The starting design is a 120-residue nanobody that rests all three of its CDR loops against a DUF2092 domain-containing protein from Hyphomicrobiales. The structures here are computed, and every verdict on binding is a prediction drawn from a modeled interface, not a measurement.

Target: MLGLLFGAIGLLVAGAPTPAAAQPPAGARADIVDPAAVAAFERMSSYVAGLKTFEIKATYSFDILARNHQTITIDGAGRYLAKRPDRLFADVENDLFGRQYIYDGKTLTVVSKGEKYFAQVAVPATIRETLAEAAAKFAIEIPMADLFDLGTPHSPIHRLQSAFSAGRSEVDGVEADHWAFRTADRDWQVWIRTGDRPVPLKFTLVDRAQPTHPRYSVTLSWIERADIPDSDFTFVPSAEQRRIEIMRIGAAEKGK

Starting nanobody: EVQLVESGGGLVQPGGSLTLSCAASGSIELLIIDAWYRQAPGKKRELVAGISTDGSTRYMDSVKGRFTISRDNAKNSVYLQMNSLRAEDTAVYYCAAGRGGLDILDMDYWGQGTLVTVSS

Predicted starting complex, target first:
Amino acid sequence: MLGLLFGAIGLLVAGAPTPAAAQPPAGARADIVDPAAVAAFERMSSYVAGLKTFEIKATYSFDILARNHQTITIDGAGRYLAKRPDRLFADVENDLFGRQYIYDGKTLTVVSKGEKYFAQVAVPATIRETLAEAAAKFAIEIPMADLFDLGTPHSPIHRLQSAFSAGRSEVDGVEADHWAFRTADRDWQVWIRTGDRPVPLKFTLVDRAQPTHPRYSVTLSWIERADIPDSDFTFVPSAEQRRIEIMRIGAAEKGK
Amino acid sequence: EVQLVESGGGLVQPGGSLTLSCAASGSIELLIIDAWYRQAPGKKRELVAGISTDGSTRYMDSVKGRFTISRDNAKNSVYLQMNSLRAEDTAVYYCAAGRGGLDILDMDYWGQGTLVTVSS
């Protein structure tokens, strides 16, 4: 599954049937999986999986459902640093919240911007395992976690129902090929940089499982880094910052 | 100004039931997550159940099948139906609301808490 890019907005409904997405107009062509689209996605995935260090600046938007069921679009920005296998930094901000996530190979620190709180949990020795455990055991959803599914069995490439070219495009002056995909109740699109460094420059997702078909969009600016010092992945609390505790999901289960 | 007010706590026998209520007031339009947390004496606060405006729910493993979270939008209220109560469910229960995820850092507002005691 394409992962959650932000916390609880995508909470799964256990046992409740989802209304079907709107049916295609009469006469709609059947789904196809174009081998060229699969090959493009796999080429991107292999390239990104091979990056040892990278920096990304992102701008994004996503839809939420207000209590009166009005759809509201929230904009935000993020900055991400990664050093495989065991260093990750994310700093995200939007109108609803701001968070930093700092992983130093042993500890994941989550910092609440503005409130001067932080929490720390002991985590596994790799980025991929840490992202999985943070979500499963602590309900900590780290943005852009999907990048670390590329080239693994968790890649959405294994669940495609539709895949095809949407043509040549451009993202912030950078030439890209535009691809459209469908998995389960998700329609998603990727703009892949042309040439020998095929990184995703833009990604959109529409969730057809929800009646309002909420949309997520992110534009990525990749910044080459020869090195990122370990100090960029180290958290040292200031005198103003207070530690709080995050409980494991399922805490108090005997024998866990 | 957002206010969350819990009610419905009390003393109950093992195997009994209680319903907790949380009434919300103020500027709540963008508080898309409602949750119940609990804190037993000497323990850390833990998520019990959460519900979002899209109707999706999540439960901690030890309460699945026994507890049900629900929302009444007309009353701006969130409920926790607790069945088959056990001694280990004894805690102060807190209502919380937020604009993001389900971890404790995602909650913007908290109620004062209501005590639930399960004792024979």

Numbering runs sequentially along each chain, not by an antibody scheme. CDR1 surrounds target R67, holding it with backbone hydrogen bonds and a salt bridge from binder D34. In CDR2, T53 hydrogen-bonds to the backbone of target L65. In CDR3, L105 lies against target V110 and I244, while D106 pairs with target R99.

Each round edits the best nanobody so far, the incumbent.

## Round 1: Three loops

What does E29L+D54R+L105S do? Predicted binding hardly changes, so the incumbent stays.

Binder L29 adds packing against target N68, and R54 reaches target D63, L65 and P214 as the pose shifts. Serine at 105 gives up leucine's hydrophobic contacts. The gains and losses may cancel.

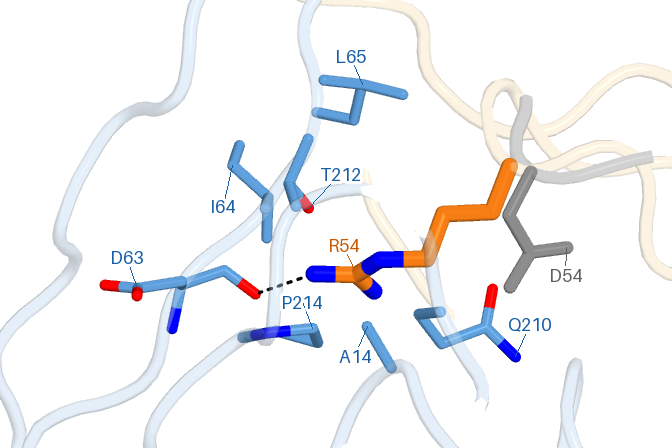
D54R near target D63, L65 and Q210, with the old side chain gray, the new one orange and target residues blue. Throughout, dashed lines are the polar contacts of just the one model drawn; a bond that most other predictions lack is treated as absent in the text.

## Round 2: Positions 30, 53 and 54

How does L30Q+T53V+D54Q fare? It is strongly disfavored by the calculation and is dropped.

The variant has no reliable pose to inspect. Valine lacks the hydroxyl that binder T53 offers the backbone of target L65, a plausible cost, though either glutamine could also matter.

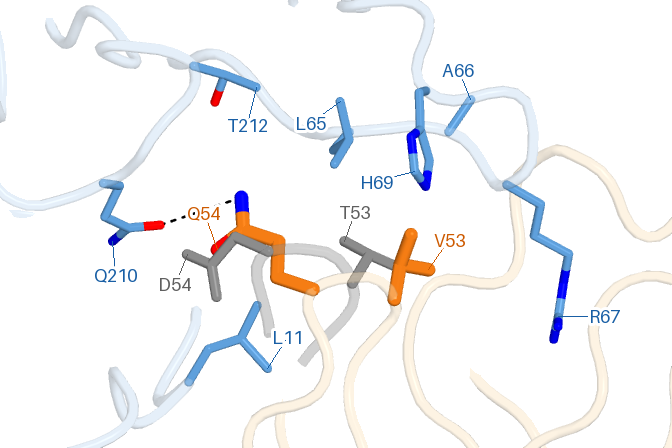
T53V+D54Q with target L65, R67 and Q210.

## Round 3: Tyrosine at 54

What about D54Y alone? It is predicted to bind better and becomes the incumbent.

The aspartate packed only against target Q210. With a shift in pose, tyrosine also covers target L65 and P214. A broad ring probably suits this partly nonpolar surface better than a short, charged side chain.

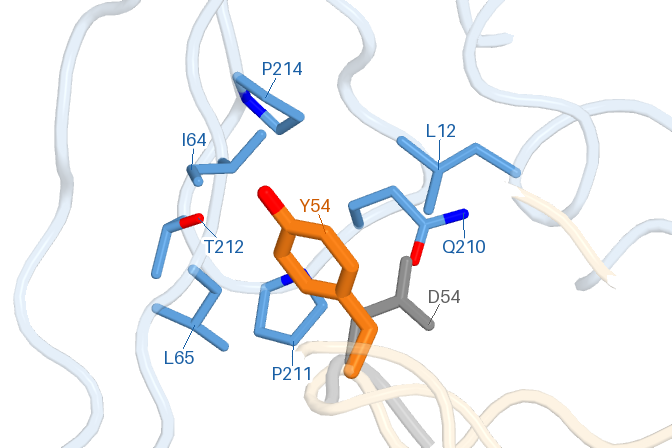
D54Y beside target L65, Q210 and P214.

## Round 4: Two branched side chains

Does R58I+L105V help? The predicted effect is negative, and neither edit is kept.

Binder position 58 trades packing and a backbone hydrogen bond at target A14 for contact with target I249. The shorter valine at 105 retains target I244 but loses V110. Either change could be responsible.

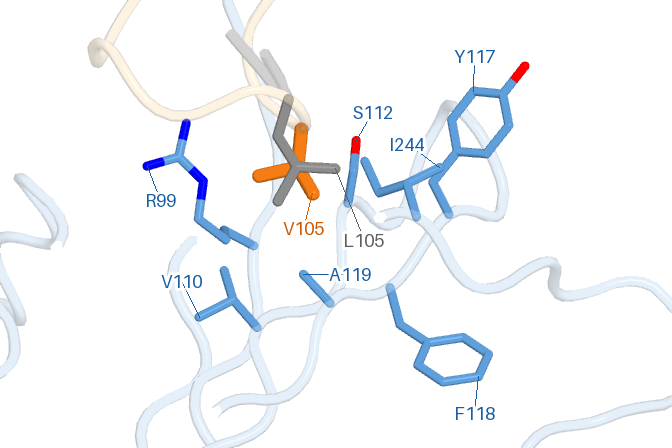
L105V near target V110 and I244.

## Round 5: Asparagine at 56

What follows from S56N? It is predicted to stabilize the complex and is carried forward.

Serine only grazed the target. Asparagine hydrogen-bonds to target Q210 and rests against V13, suggesting that its longer reach closes a gap.

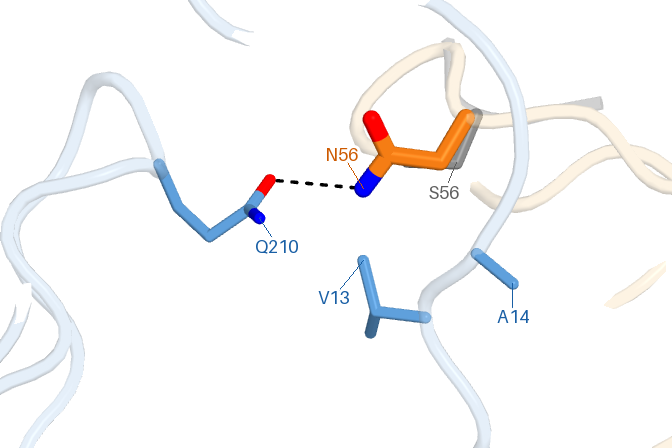
S56N with target V13, A14 and Q210.

## Round 6: Positions 34, 53 and 54

Where does D34Y+T53L+Y54S lead? It is predicted to be severely damaging, so the incumbent stands.

No dependable pose emerges. The edits remove the charge paired with target R67, the hydroxyl bonded to target L65 and the recently added ring, and their separate costs cannot be told apart.

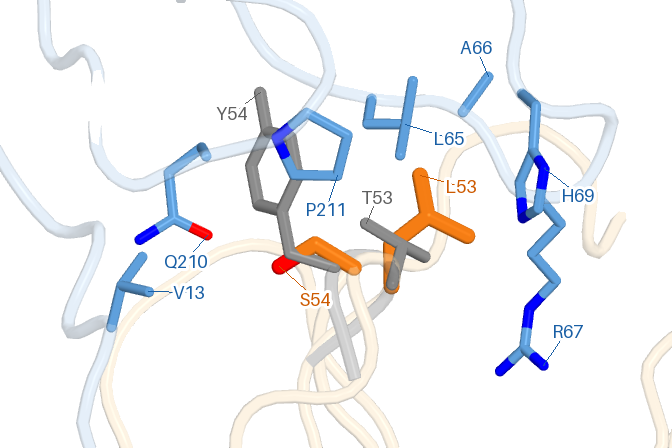
Y54S+T53L, laid onto the earlier design's pose, near target L65, R67 and Q210.

## Round 7: Isoleucine at 99

How does the binder take R99I? It is predicted to bind worse, and arginine stays.

Both side chains contact target L96, but only arginine can hydrogen-bond to its backbone. Losing that bond is the likely cost, even though the neighbor is a hydrophobic residue.

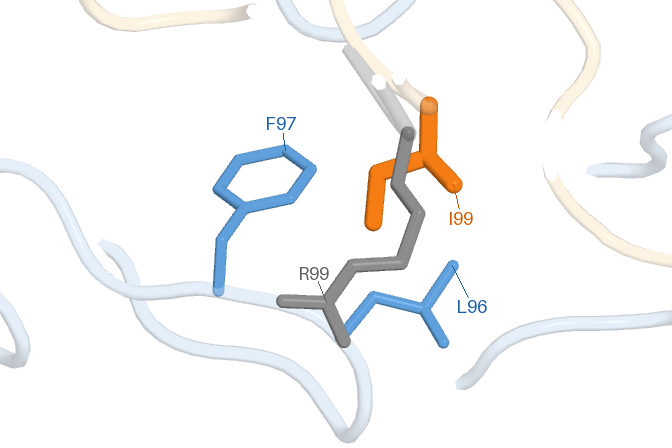
Binder R99I beside target L96 and F97.

## Round 8: Positions 34, 101 and 102

What happens with D34N+G101T+L102D? The calculation disfavors the set, which is discarded.

The salt bridge to target R67 becomes a neutral hydrogen bond. Binder L102 had leaned on target L12, whereas neither new CDR3 residue holds a lasting contact. Both lost charge pairing and lost hydrophobic packing could contribute.

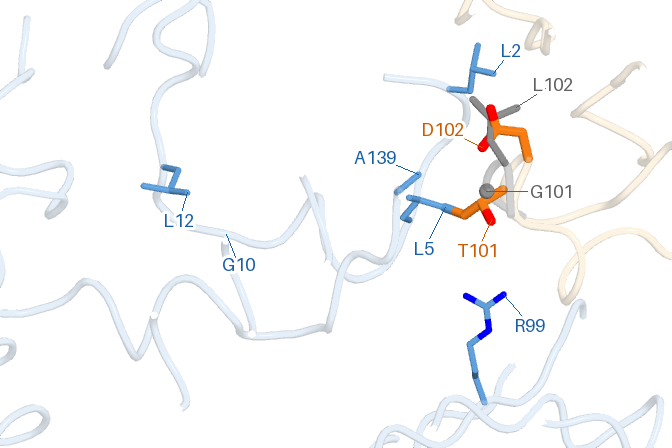
L102D+G101T with target G10 and L12.

## Round 9: Neighbors in CDR2

Is T57L+R58V an improvement? No, its predicted effect is strongly negative, and the incumbent remains.

Position 57 stays marginal, while valine at 58 loses arginine's packing against target I249. The pose moves, and contacts with target M247 and V13 also disappear, so the damage seems to spread beyond the edited pair.

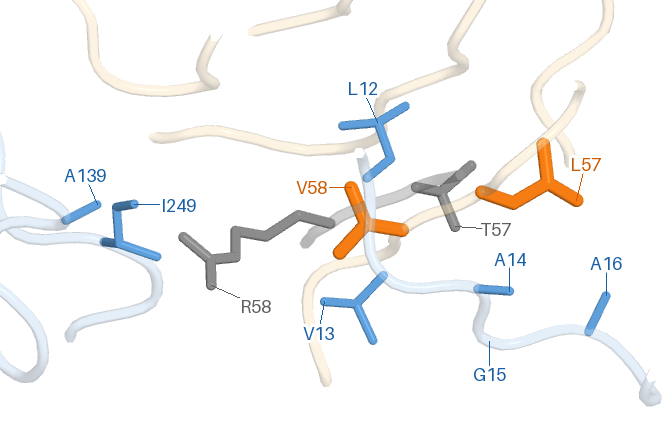
R58V+T57L with target V13, A14 and I249.

## Round 10: Serine at 57

Does T57S make a difference? It is predicted to be tolerated, with no clear gain, and is not adopted.

Either side chain merely brushes the target around A16. Binder N56 loses its contact with target V13, apparently at little cost.

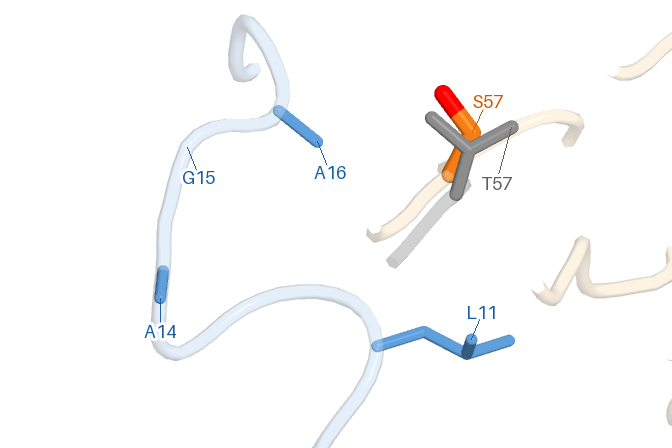
T57S near target A14, G15 and A16.

## Round 11: Leucine at 97

What does A97L bring? The predicted effect is neutral, so alanine stays.

Leucine packs against target R67, which alanine scarcely reached. That arginine is already well surrounded, which may be why extra contact adds little.

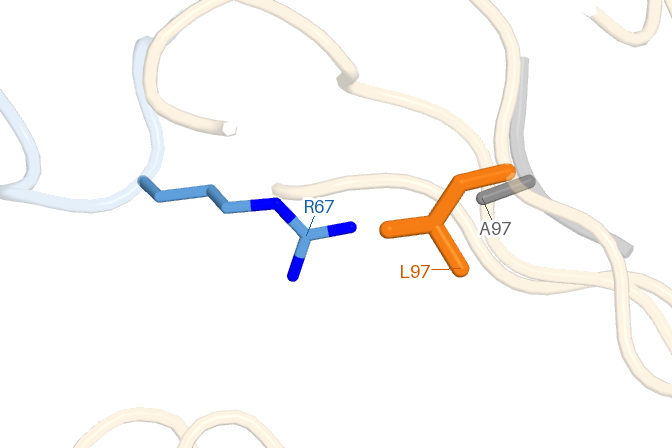
A97L beside target R67.

## Round 12: Positions 34 and 101

How does D34Y+G101N turn out? It is predicted to destabilize the complex greatly and is set aside.

Position 101 remains peripheral. Tyrosine at 34 forfeits the salt bridge to target R67, and the backbone bonds from binder I28 and L31 vanish too. That arginine now bonds to binder N73 and N76. Disruption of its CDR1 cradle is the likeliest explanation, although D34Y is not tested alone.

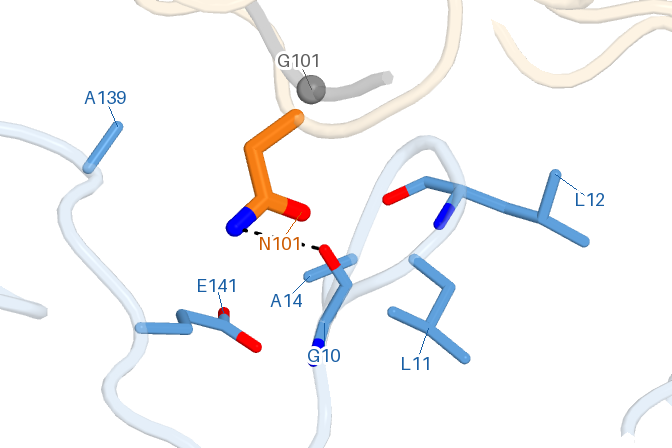
G101N near target G10, L11 and L12.

## Round 13: Positions 52 and 103

What comes of S52D+D103L? The pair is predicted to be advantageous, and both edits join the incumbent.

Binder D103 made only glancing contact, while leucine settles against target I140 and I246, a natural hydrophobic match. Position 52 gains contact with target L11, and binder R58 adds hydrogen bonds to the backbone of target A135 and A136. The credit cannot be assigned to one edit.

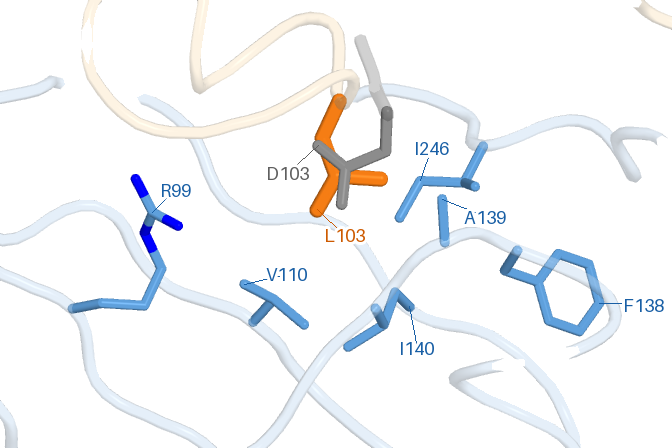
D103L with target I140 and I246.

## Round 14: Positions 53, 58 and 103

And T53D+R58I+L103W? This variant is predicted to bind worse and goes no further.

Aspartate at 53 keeps the bond to target L65 but stops packing against R67. Isoleucine at 58 loses arginine's bonds to target A135, A136 and G250. Tryptophan at 103, perhaps too bulky, leaves target I140 and I246. Neighboring binder residues take up those two contacts as the pose shifts, apparently without making up for all the losses.

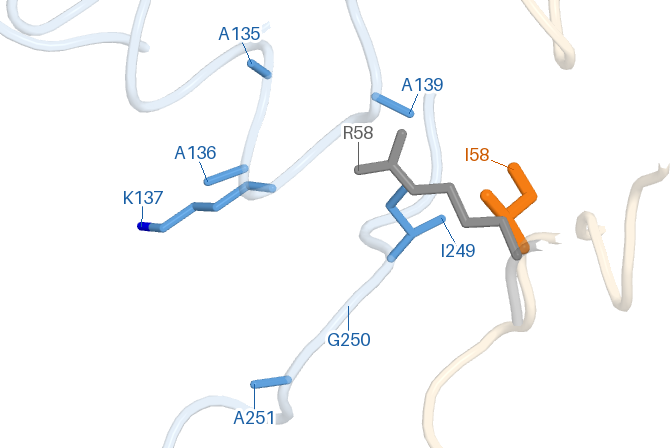
R58I with target A135, A136, I249 and G250.

## Round 15: Positions 29, 33 and 105

What is the effect of E29L+I33Y+L105F? It is favored by the calculation, and all three edits are kept.

Phenylalanine occupies leucine's patch of target V110, S112, F118 and I244, gaining target Y117 while leaving target R99. Binder Y33 packs against target M1 and bonds to its backbone, where isoleucine had no stable partner. Binder L29 keeps its backbone bond to target R67 and swaps a hydrogen bond at N68 for packing. Any of these may contribute.

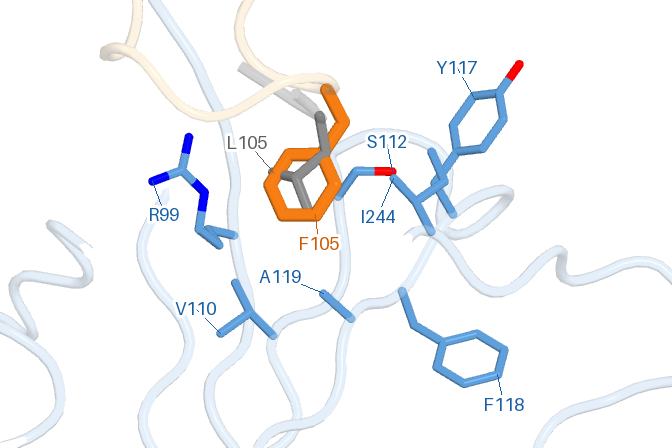
L105F among target V110, Y117, F118 and I244.

## Round 16: Tryptophan at 56

How does N56W compare? It is predicted to bind about equally well, so asparagine stays.

Tryptophan gives up hydrogen bonds to target Q210 and G255 but spreads over target M1 and A252 to K254. Its neighbors gain bonds to the target's tail, while binder Y33 loses its packing against target M1. It looks like an even trade.

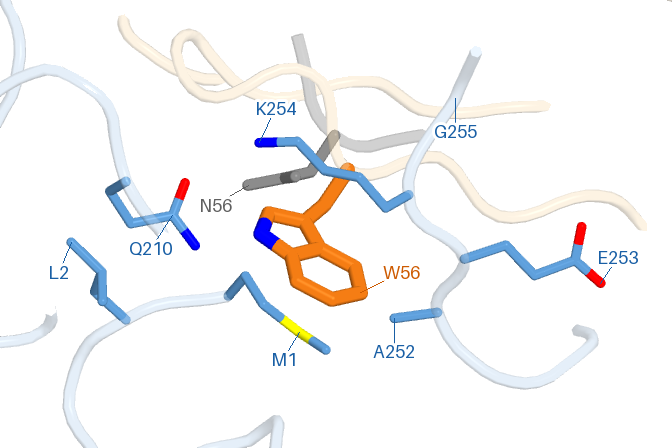
N56W with target M1, Q210 and A252 to G255.

## What this target wants

The best design carries E29L+I33Y+S52D+D54Y+S56N+D103L+L105F. It has a confidently modeled interface and is predicted to bind far better than the start.

Final nanobody: EVQLVESGGGLVQPGGSLTLSCAASGSILLLIYDAWYRQAPGKKRELVAGIDTYGNTRYMDSVKGRFTISRDNAKNSVYLQMNSLRAEDTAVYYCAAGRGGLLIFDMDYWGQGTLVTVSS

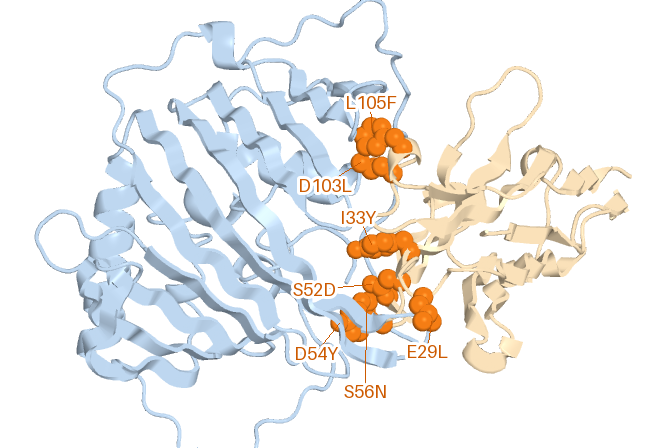
The final complex, with the target pale blue, the binder pale orange and side chains that differ from the start as orange spheres.

The predictions favor an intact cradle for target R67, built from the CDR1 backbone and a negative charge at binder 34, with binder T53 bonding to the target backbone nearby. Elsewhere in CDR2 they favor tyrosine at 54 and asparagine over serine at 56, the two gains shown by single edits. Arginine appears to suit binder 58 and 99, although the hydrogen bond from 99 is absent in the final model.

In CDR3, the favored designs fit hydrophobic side chains to hydrophobic patches: leucine at 103 against target I140 and I246, and phenylalanine at 105 against target V110, F118 and I244.

The calculations disfavor variants that remove the binder's charge at 34, replace T53, or put branched hydrophobic residues at 58 or 99. Except at 99, those warnings come from combined edits, so they are less certain for any one position.